# Designing a minibinder for a Pseudonocardia urease accessory protein

Target, a urease accessory protein from Pseudonocardia: MADVIDVLFGCVRVEVGSGHVEVSGHALPPVVLVRAPDAAVRVGVPIGTRDASALALTVDGEPVELRPARGGLTRRSYRVAVRRGADDLLFTPSSPTTARLVRGRRYRGDNELGTFERADGSLLPARWSEDVSALGVRVAGLGPLPWEATVGYALAAAFGTGAQFFLGLLLEGSEHVSGPG

Starting binder: MEEFVEKLVDYLGITDPEFREEVKRYIREILKEYTPEQIVRWIFGSPGGEEEFLQALGRYDPRVIREVRRALAQ

This is the structural model for those sequences.
């Protein structure tokens, strides 16, 4: 269990146990992600599996559709999609140590909500997108809704944020594997 | 559009005239799928994004990765 100090939402509580993740905070809808108790456990996945049929995600107590990619040799195989009614989120690796939370079904740059990183086994505060001005172009930061933020923390805790969660299994044969975004 | 392409190649630090024109051509291909705003967020506003952009350029010509990394290390 750990508290993270989020720049937008203050104290965010992230509880991690065997087969479960809970995220809560002030004025944030609680998010719960659980693995079925009889599901086979996969080493290298913090929540224990990427099998959607063995996982249940709720936001404020209501079921939300969760579709993890199966986890293979490419970055694309580590995407996690979430659908809440008509709203989509995509959680996708962005570097060896970071993952991106995206509003929608695919990354376009301007629909990035923020990034997450687990370092030394600890989940760092999210880095929410800020205004950027470069090369004569100005891009406004896209702010997360409360439910998007708690889902982001839950996904980062449950699935990891990059190559770090592979160290125990070590896919060293794929240490130079780079997937297009 | 051409102003953005020039600024981006300048940022990448590519000075050889022939190679510079090749990289501009690759950037124009990327611009068929992405807006300047999306590229700027990608490179400057997202951890790992600059490396992803370099890899995208490298698919056109792997020399881009080495030359840009050398220039950016300056």
């Amino acid at each position: 269990m750990a508290d993270v100090i989020d720049v937008l939402f203050g104290c965010v509580r992230v509880e991690v146990g065997s087969g479960h993740v809970e995220v809560s905070g002030h004025a944030l809808p609680p998010v719960v992600l659980v693995r079925a108790p009889d599901a086979a456990v996969r080493v290298g996945v913090p929540i224990g599996t990427r099998d959607a049929s063995a996982l249940a995600l709720t936001v404020d107590g209501e079921p939300v559709e969760l579709r993890p990619a199966r986890g293979g040799l490419t970055r694309r195989s580590y995407r996690v999609a979430v659908r809440r009614g008509a709203d989509d989120l995509l959680f996708t690796p962005s570097s060896p140590t970071t993952a991106r939370l995206v509003r929608g079904r695919r990354y376009r740059g301007d629909n990035e909500l923020g990034t997450f990183e687990r370092a030394d086994g600890s989940l760092l505060p999210a880095r929410w997108s800020e205004d950027v001005s470069a090369l004569g172009v100005r891009v406004a930061g896209l702010g997360p809704l409360p439910w998007e933020a708690t889902v982001g923390y839950a996904l980062a805790a449950a699935f990891g944020t990059g190559a770090q969660f592979f160290l125990g299994l070590l896919l060293e044969g794929s240490e130079h594997v780079s997937g297009p975004g | 559009m051409e102003e953005f392409v020039e600024k981006l190649v300048d940022y990448l630090g590519i000075t050889d005239p022939e190679f510079r024109e090749e990289v501009k051509r690759y950037i124009r291909e990327i611009l068929k799928e992405y807006t300047p705003e999306q590229i700027v967020r990608w490179i400057f506003g997202s951890p790992g994004g600059e490396e992803e952009f370099l890899q995208a350029l490298g698919r056109y010509d792997p020399r881009v990765i080495r030359e840009v990394r050398r220039a950016l290390a300056q």

All structures and binding outcomes here are computed, not measured.

## Round 1

Do E to D at position 37, F to W at 44, G to N at 45 and R to I at 59 help or hurt? They hurt predicted binding badly, leaving no reliable pose. In the starting design, binder E37 rests on target V137 and V139, and binder F44 on target A134 and L135. Disturbing this hydrophobic patch may be costly, but no mutation is tested alone. The start remains the incumbent, the best design so far and the basis for the next round.

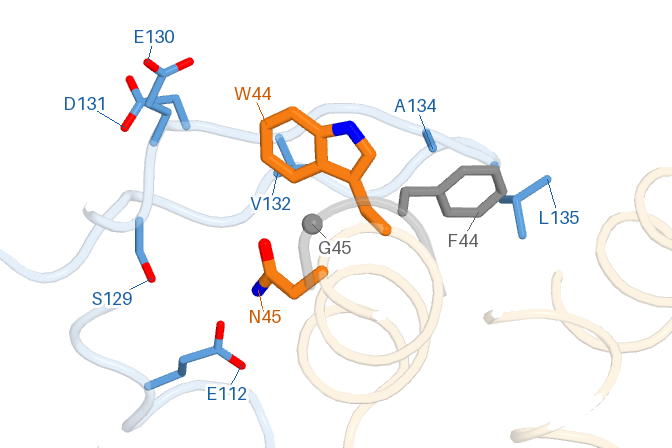
F to W at 44 and G to N at 45, overlaid on the starting pose near target E112, V132, A134 and L135, with old side chains gray, new ones orange and target residues blue. The close-ups each come from a single predicted structure, whose polar contacts are dashed; the discussion ignores those that don't recur across predictions.

## Round 2

Would M to D at position 1, E to A at 37, R to S at 41 and R to E at 66 improve or spoil binding? They are predicted to improve it, and all four carry forward.

Binder A37 only grazes target V137 and V139, perhaps sparing these nonpolar residues a charged neighbor. Binder R41 hydrogen-bonded to the backbone of target E130 and A140, whereas S41 sits against target G109 and D110. Positions 1 and 66 make no lasting contact. Elsewhere, binder Y34 gains target R108, while binder Q38 and P47 lose hydrogen bonds to target R108 and S94. No single mutation can take the credit.

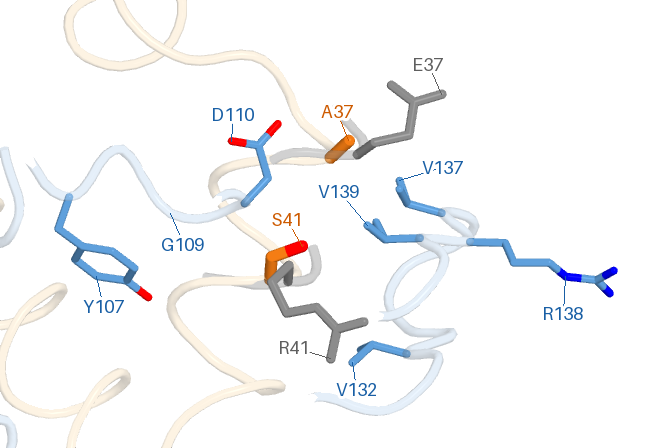
R to S at 41 and E to A at 37, with target G109, D110, V137 and V139.

## Round 3

With E to L at position 51 and Q to K at 55, does binding tighten or loosen? It loosens sharply in the prediction. Neither of these helix 4 positions holds onto the target before or after, so contacts do not explain the loss.

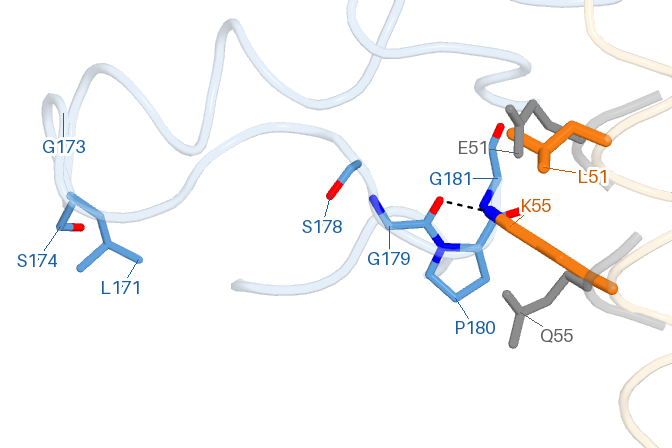
Q to K at 55 and E to L at 51, with target L171, S174 and P180.

## Round 4

Which way do F to V at position 44, S to W at 46, P to D at 47 and Q to N at 55 shift affinity? Predicted affinity falls steeply, and no dependable pose emerges. In the incumbent, binder F44 covers target A134 and L135, binder S46 hydrogen-bonds to target R100 and E112, and binder P47 lies on target T115. Any of these contacts could be the costly one to disturb.

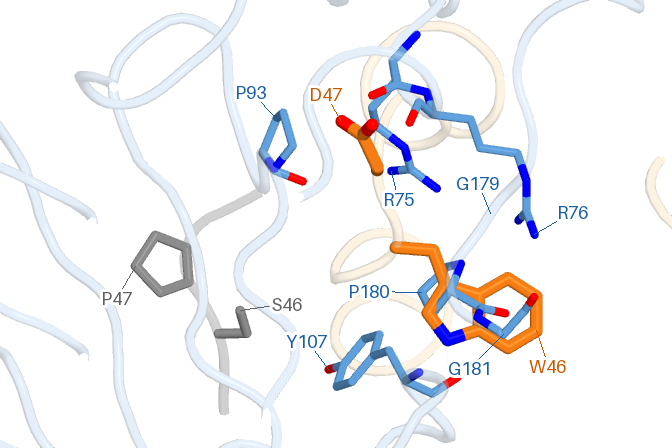
S to W at 46 and P to D at 47, overlaid on the incumbent's pose near target R75, P93 and Y107.

## Round 5

Does A to D at position 37 make the binder less sticky? Yes, far less by prediction, with no trustworthy pose. Alanine just brushes target V137 and V139. Aspartate probably holds its charge too close to them, where the original, longer glutamate could reach toward water.

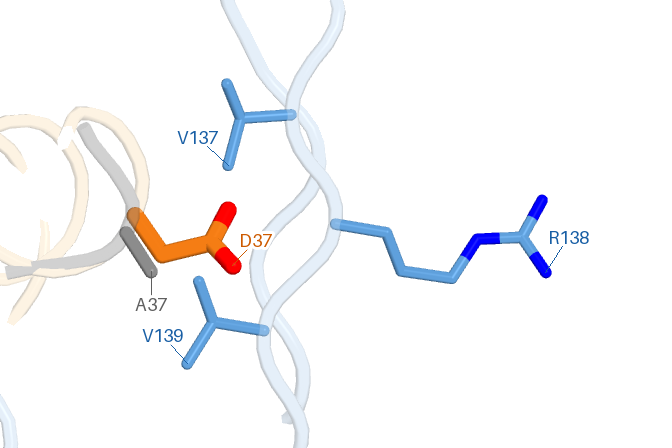
A to D at 37, overlaid on the incumbent's pose beside target V137, R138 and V139.

## Round 6

Are W to V at position 42 and P to S at 47 helpful, harmful or neutral? Harmful, the prediction says. Binder W42 spans target Y107 and P180, but valine reaches only Y107. Binder S47 gives up proline's contact with target T115, and binder V40 slips off target A134 and L135. Reduced packing is a plausible cause, though the two mutations cannot be separated.

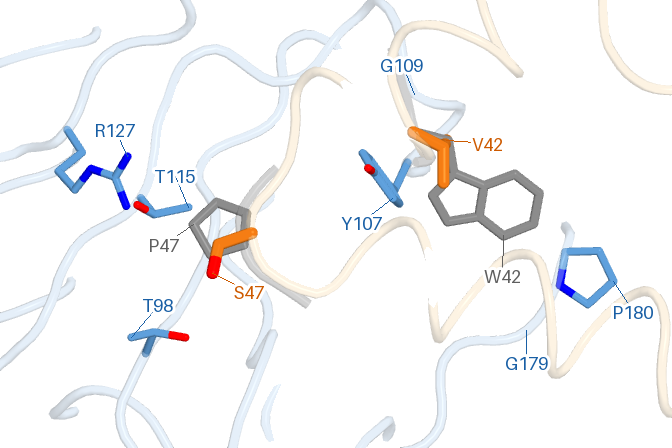
W to V at 42 and P to S at 47, with target Y107, T115 and P180.

## Round 7

Does E to R at position 52 tend to improve binding or spoil it? It is predicted to spoil it severely, and the pose becomes uncertain. Binder E52 forms salt bridges with target R75 and R100. Arginine presumably turns that attraction into repulsion.

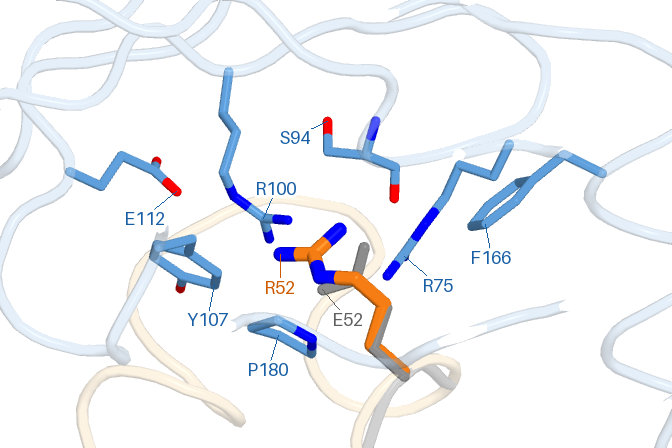
E to R at 52, overlaid on the incumbent's pose near target R75 and R100.

## Round 8

Do I to V at position 43 and I to L at 65 tighten or loosen binding? Seemingly neither: predicted binding is about the same, and the incumbent stays. Both are conservative swaps without steady target contact. Among the accompanying shifts, binder V40 trades target A134 and L135 for V132, so that loss alone need not explain round 6.

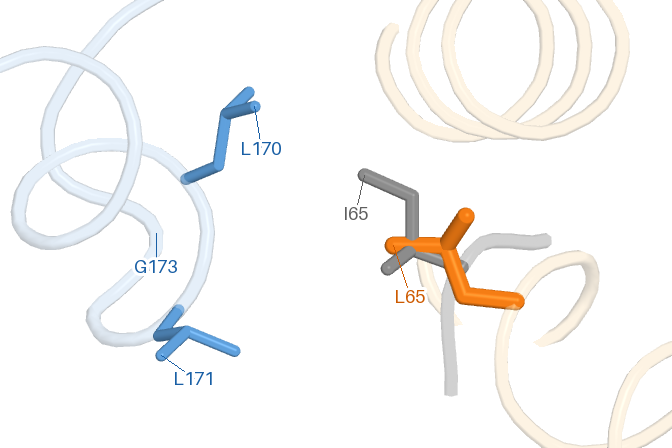
I to L at 65, with target L170, L171 and G173.

## Round 9

Where does affinity go with S to M at position 46, P to R at 47, R to E at 59 and R to Q at 69? Far downward in the prediction, with no settled pose. Methionine lacks the hydroxyl that suits binder S46 to target R100 and E112, and arginine replaces the rigid proline on target T115. Positions 59 and 69 had little or no contact, making the loop the likelier culprit.

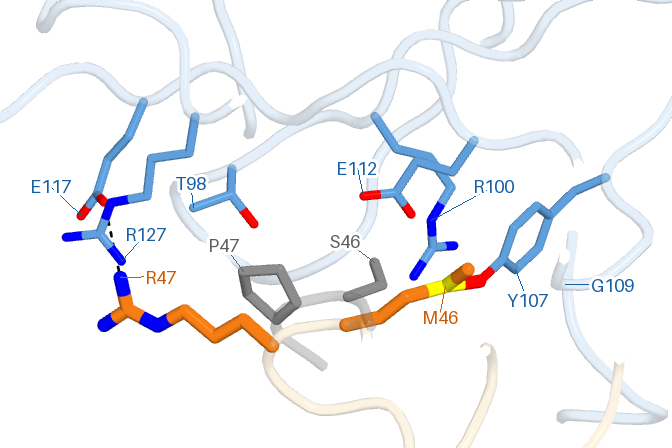
S to M at 46 and P to R at 47, with target R100, E112 and R127.

## Round 10

Is the binder less sticky with A to L at position 37? Yes, predicted binding drops heavily and no reliable pose remains. Leucine might seem a natural partner for target V137 and V139, which alanine hardly reaches. But like aspartate it branches near the backbone, and may crowd a spot that accepts alanine or the later-branching glutamate.

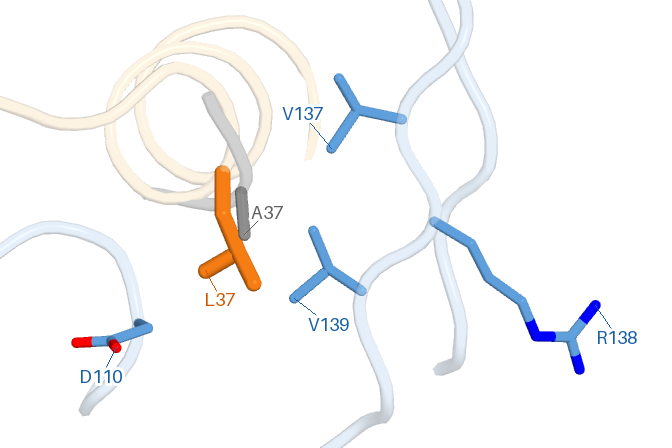
A to L at 37, with target D110, V137 and V139.

## Round 11

Do A to K at position 56 and A to R at 73 help or hurt? They help predicted binding, and both join the incumbent. Neither site has a steady target contact before or after. The backbone of binder P47 regains its hydrogen bond to target S94, but any effect on that loop is indirect.

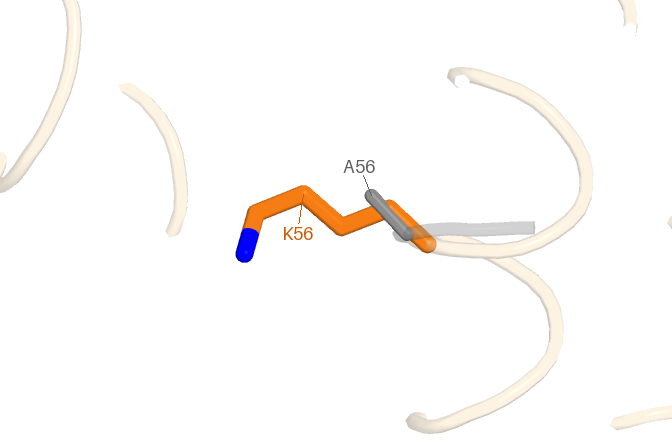
A to K at 56, with no target residue near enough to draw.

## Round 12

Would A to I at position 37 and P to Y at 47 improve or spoil binding? They spoil it badly in the prediction, leaving the pose unresolved. Isoleucine brings another early branch beside target V137 and V139, while tyrosine replaces the compact ring that lies on target T115. Either could be responsible.

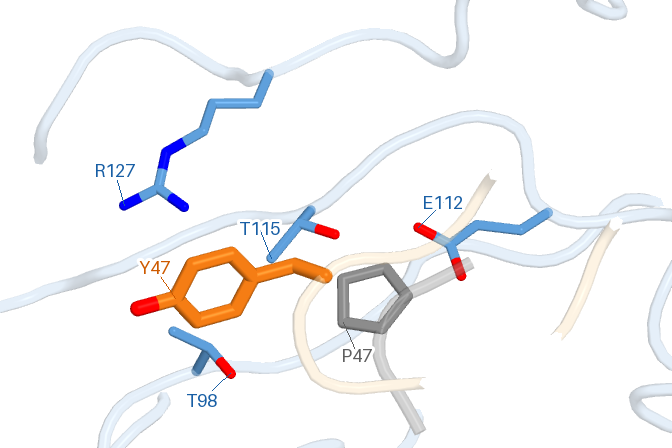
P to Y at 47, with target T98, E112, T115 and R127.

## Round 13

With Y to W at position 11 and S to D at 46, is binding tighter or looser? Much looser, as computed, with no credible pose. Binder Y11 only skims target L135, while binder S46 bonds to both target R100 and E112. Aspartate could suit the arginine but repel the glutamate, although the tryptophan may also contribute.

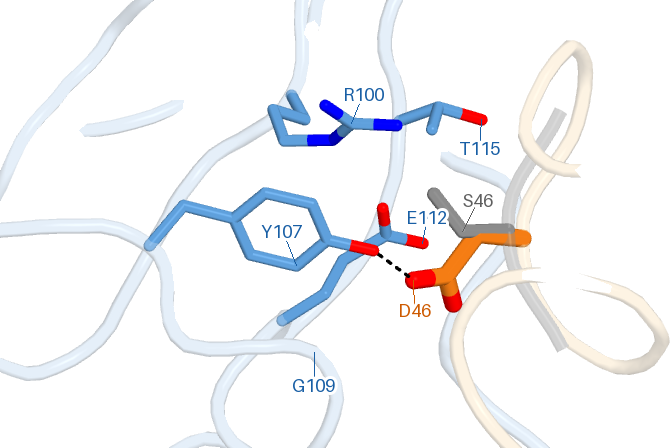
S to D at 46, with target R100, E112 and T115.

## Round 14

In which direction do V to T at position 40, G to T at 48, E to W at 52 and Q to T at 55 move affinity? Predicted affinity plunges, and the pose is unreliable. Binder V40 nestles against target A134, L135 and V137, where threonine would introduce a polar group. Tryptophan cannot keep binder E52's salt bridges, and binder G48, close to target S94 and S95, gains bulk. The blame cannot be divided.

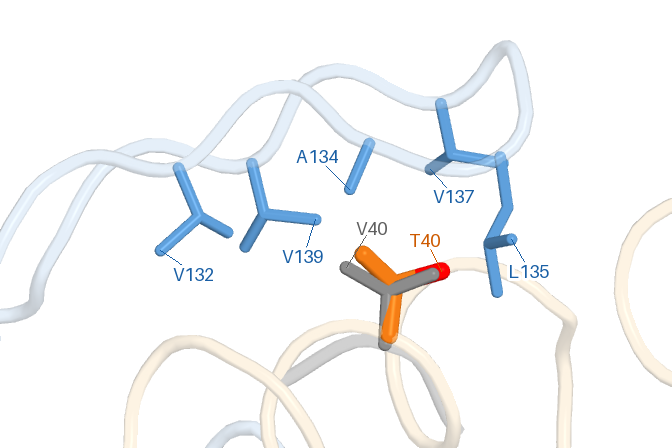
V to T at 40, with target A134, L135 and V137.

## Round 15

Does S to T at position 41 reduce stickiness? Yes, predicted binding weakens. Threonine keeps serine's contact with target D110 and adds G109, while binder P47 loses its bond to target S94. The much larger arginine fitted here originally, so branching may matter more than size.

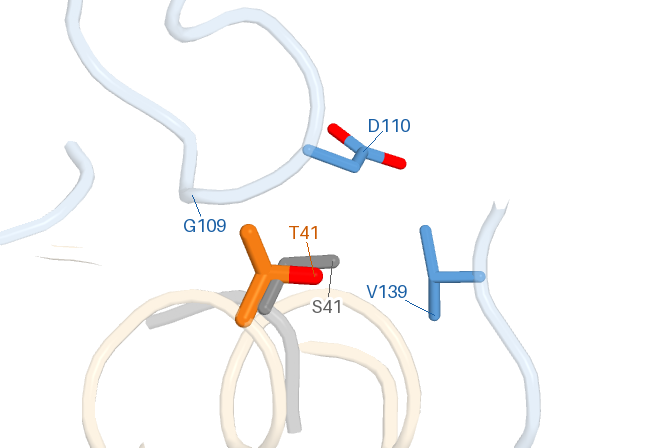
S to T at 41, with target G109, D110 and V139.

## Round 16

How does L to R at position 72 rate? It helps predicted binding and carries forward. Neither residue has a lasting target contact, though arginine may suit an exposed helix surface better. Binder Y11 now settles onto target L135, and binder P47 loses its bond to target S94, so that bond does not consistently track improvement.

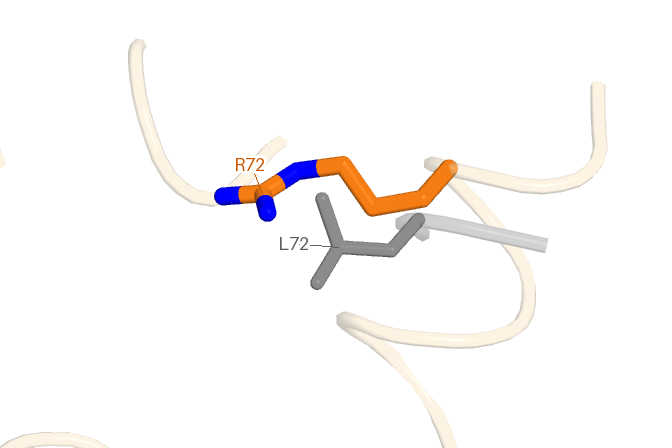
L to R at 72, with no target residue within drawing range.

## Round 17

On this incumbent, does E to R at position 52 improve or spoil binding? It spoils predicted binding greatly, as in round 7. The salt bridges to target R75 and R100 vanish, and binder R52 sits near the like-charged R100, supporting the repulsion explanation. Binder P47 also leaves target T115.

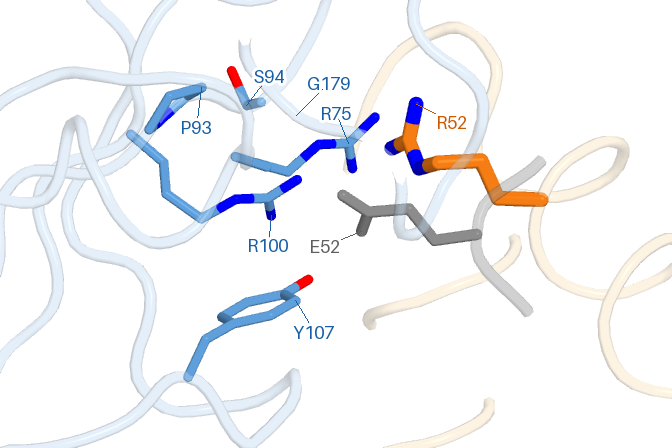
E to R at 52, with target R75, R100 and Y107.

## What this target wants

The best design comes from round 16 and combines the mutations of rounds 2, 11 and 16. Its predicted binding is far better than the start's, with a confidently modelled interface.

Final binder: DEEFVEKLVDYLGITDPEFREEVKRYIREILKEYTPAQIVSWIFGSPGGEEEFLQKLGRYDPRVIEEVRRARRQ

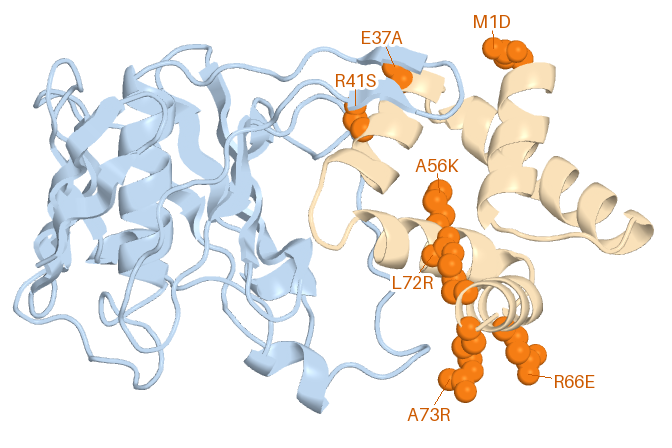
The final complex, with the target pale blue, the binder pale orange and side chains that differ from the start as orange spheres.

The predictions favor an acidic residue at binder position 52, facing target R75 and R100. They also favor keeping binder S46, whose small hydroxyl side chain serves target R100 and E112, and binder P47 against target T115, although those two were only changed alongside other mutations.

The modelled interface covers the target's A134, L135 and V137 patch with nonpolar surface from binder F4, K7, L8, Y11, V40 and F44. Aromatic binder residues Y34 and W42 meet target P180, with W42 also on Y107, while polar binder Q38 and S41 lie against target D110.

The predictions prefer alanine at binder position 37 and serine at 41. They disfavor aspartate or leucine at 37, threonine at 41 and arginine at 52. Added positive residues away from the interface accompany predicted gains in rounds 11 and 16, but round 3 shows that positions without target contacts are not automatically safe to change.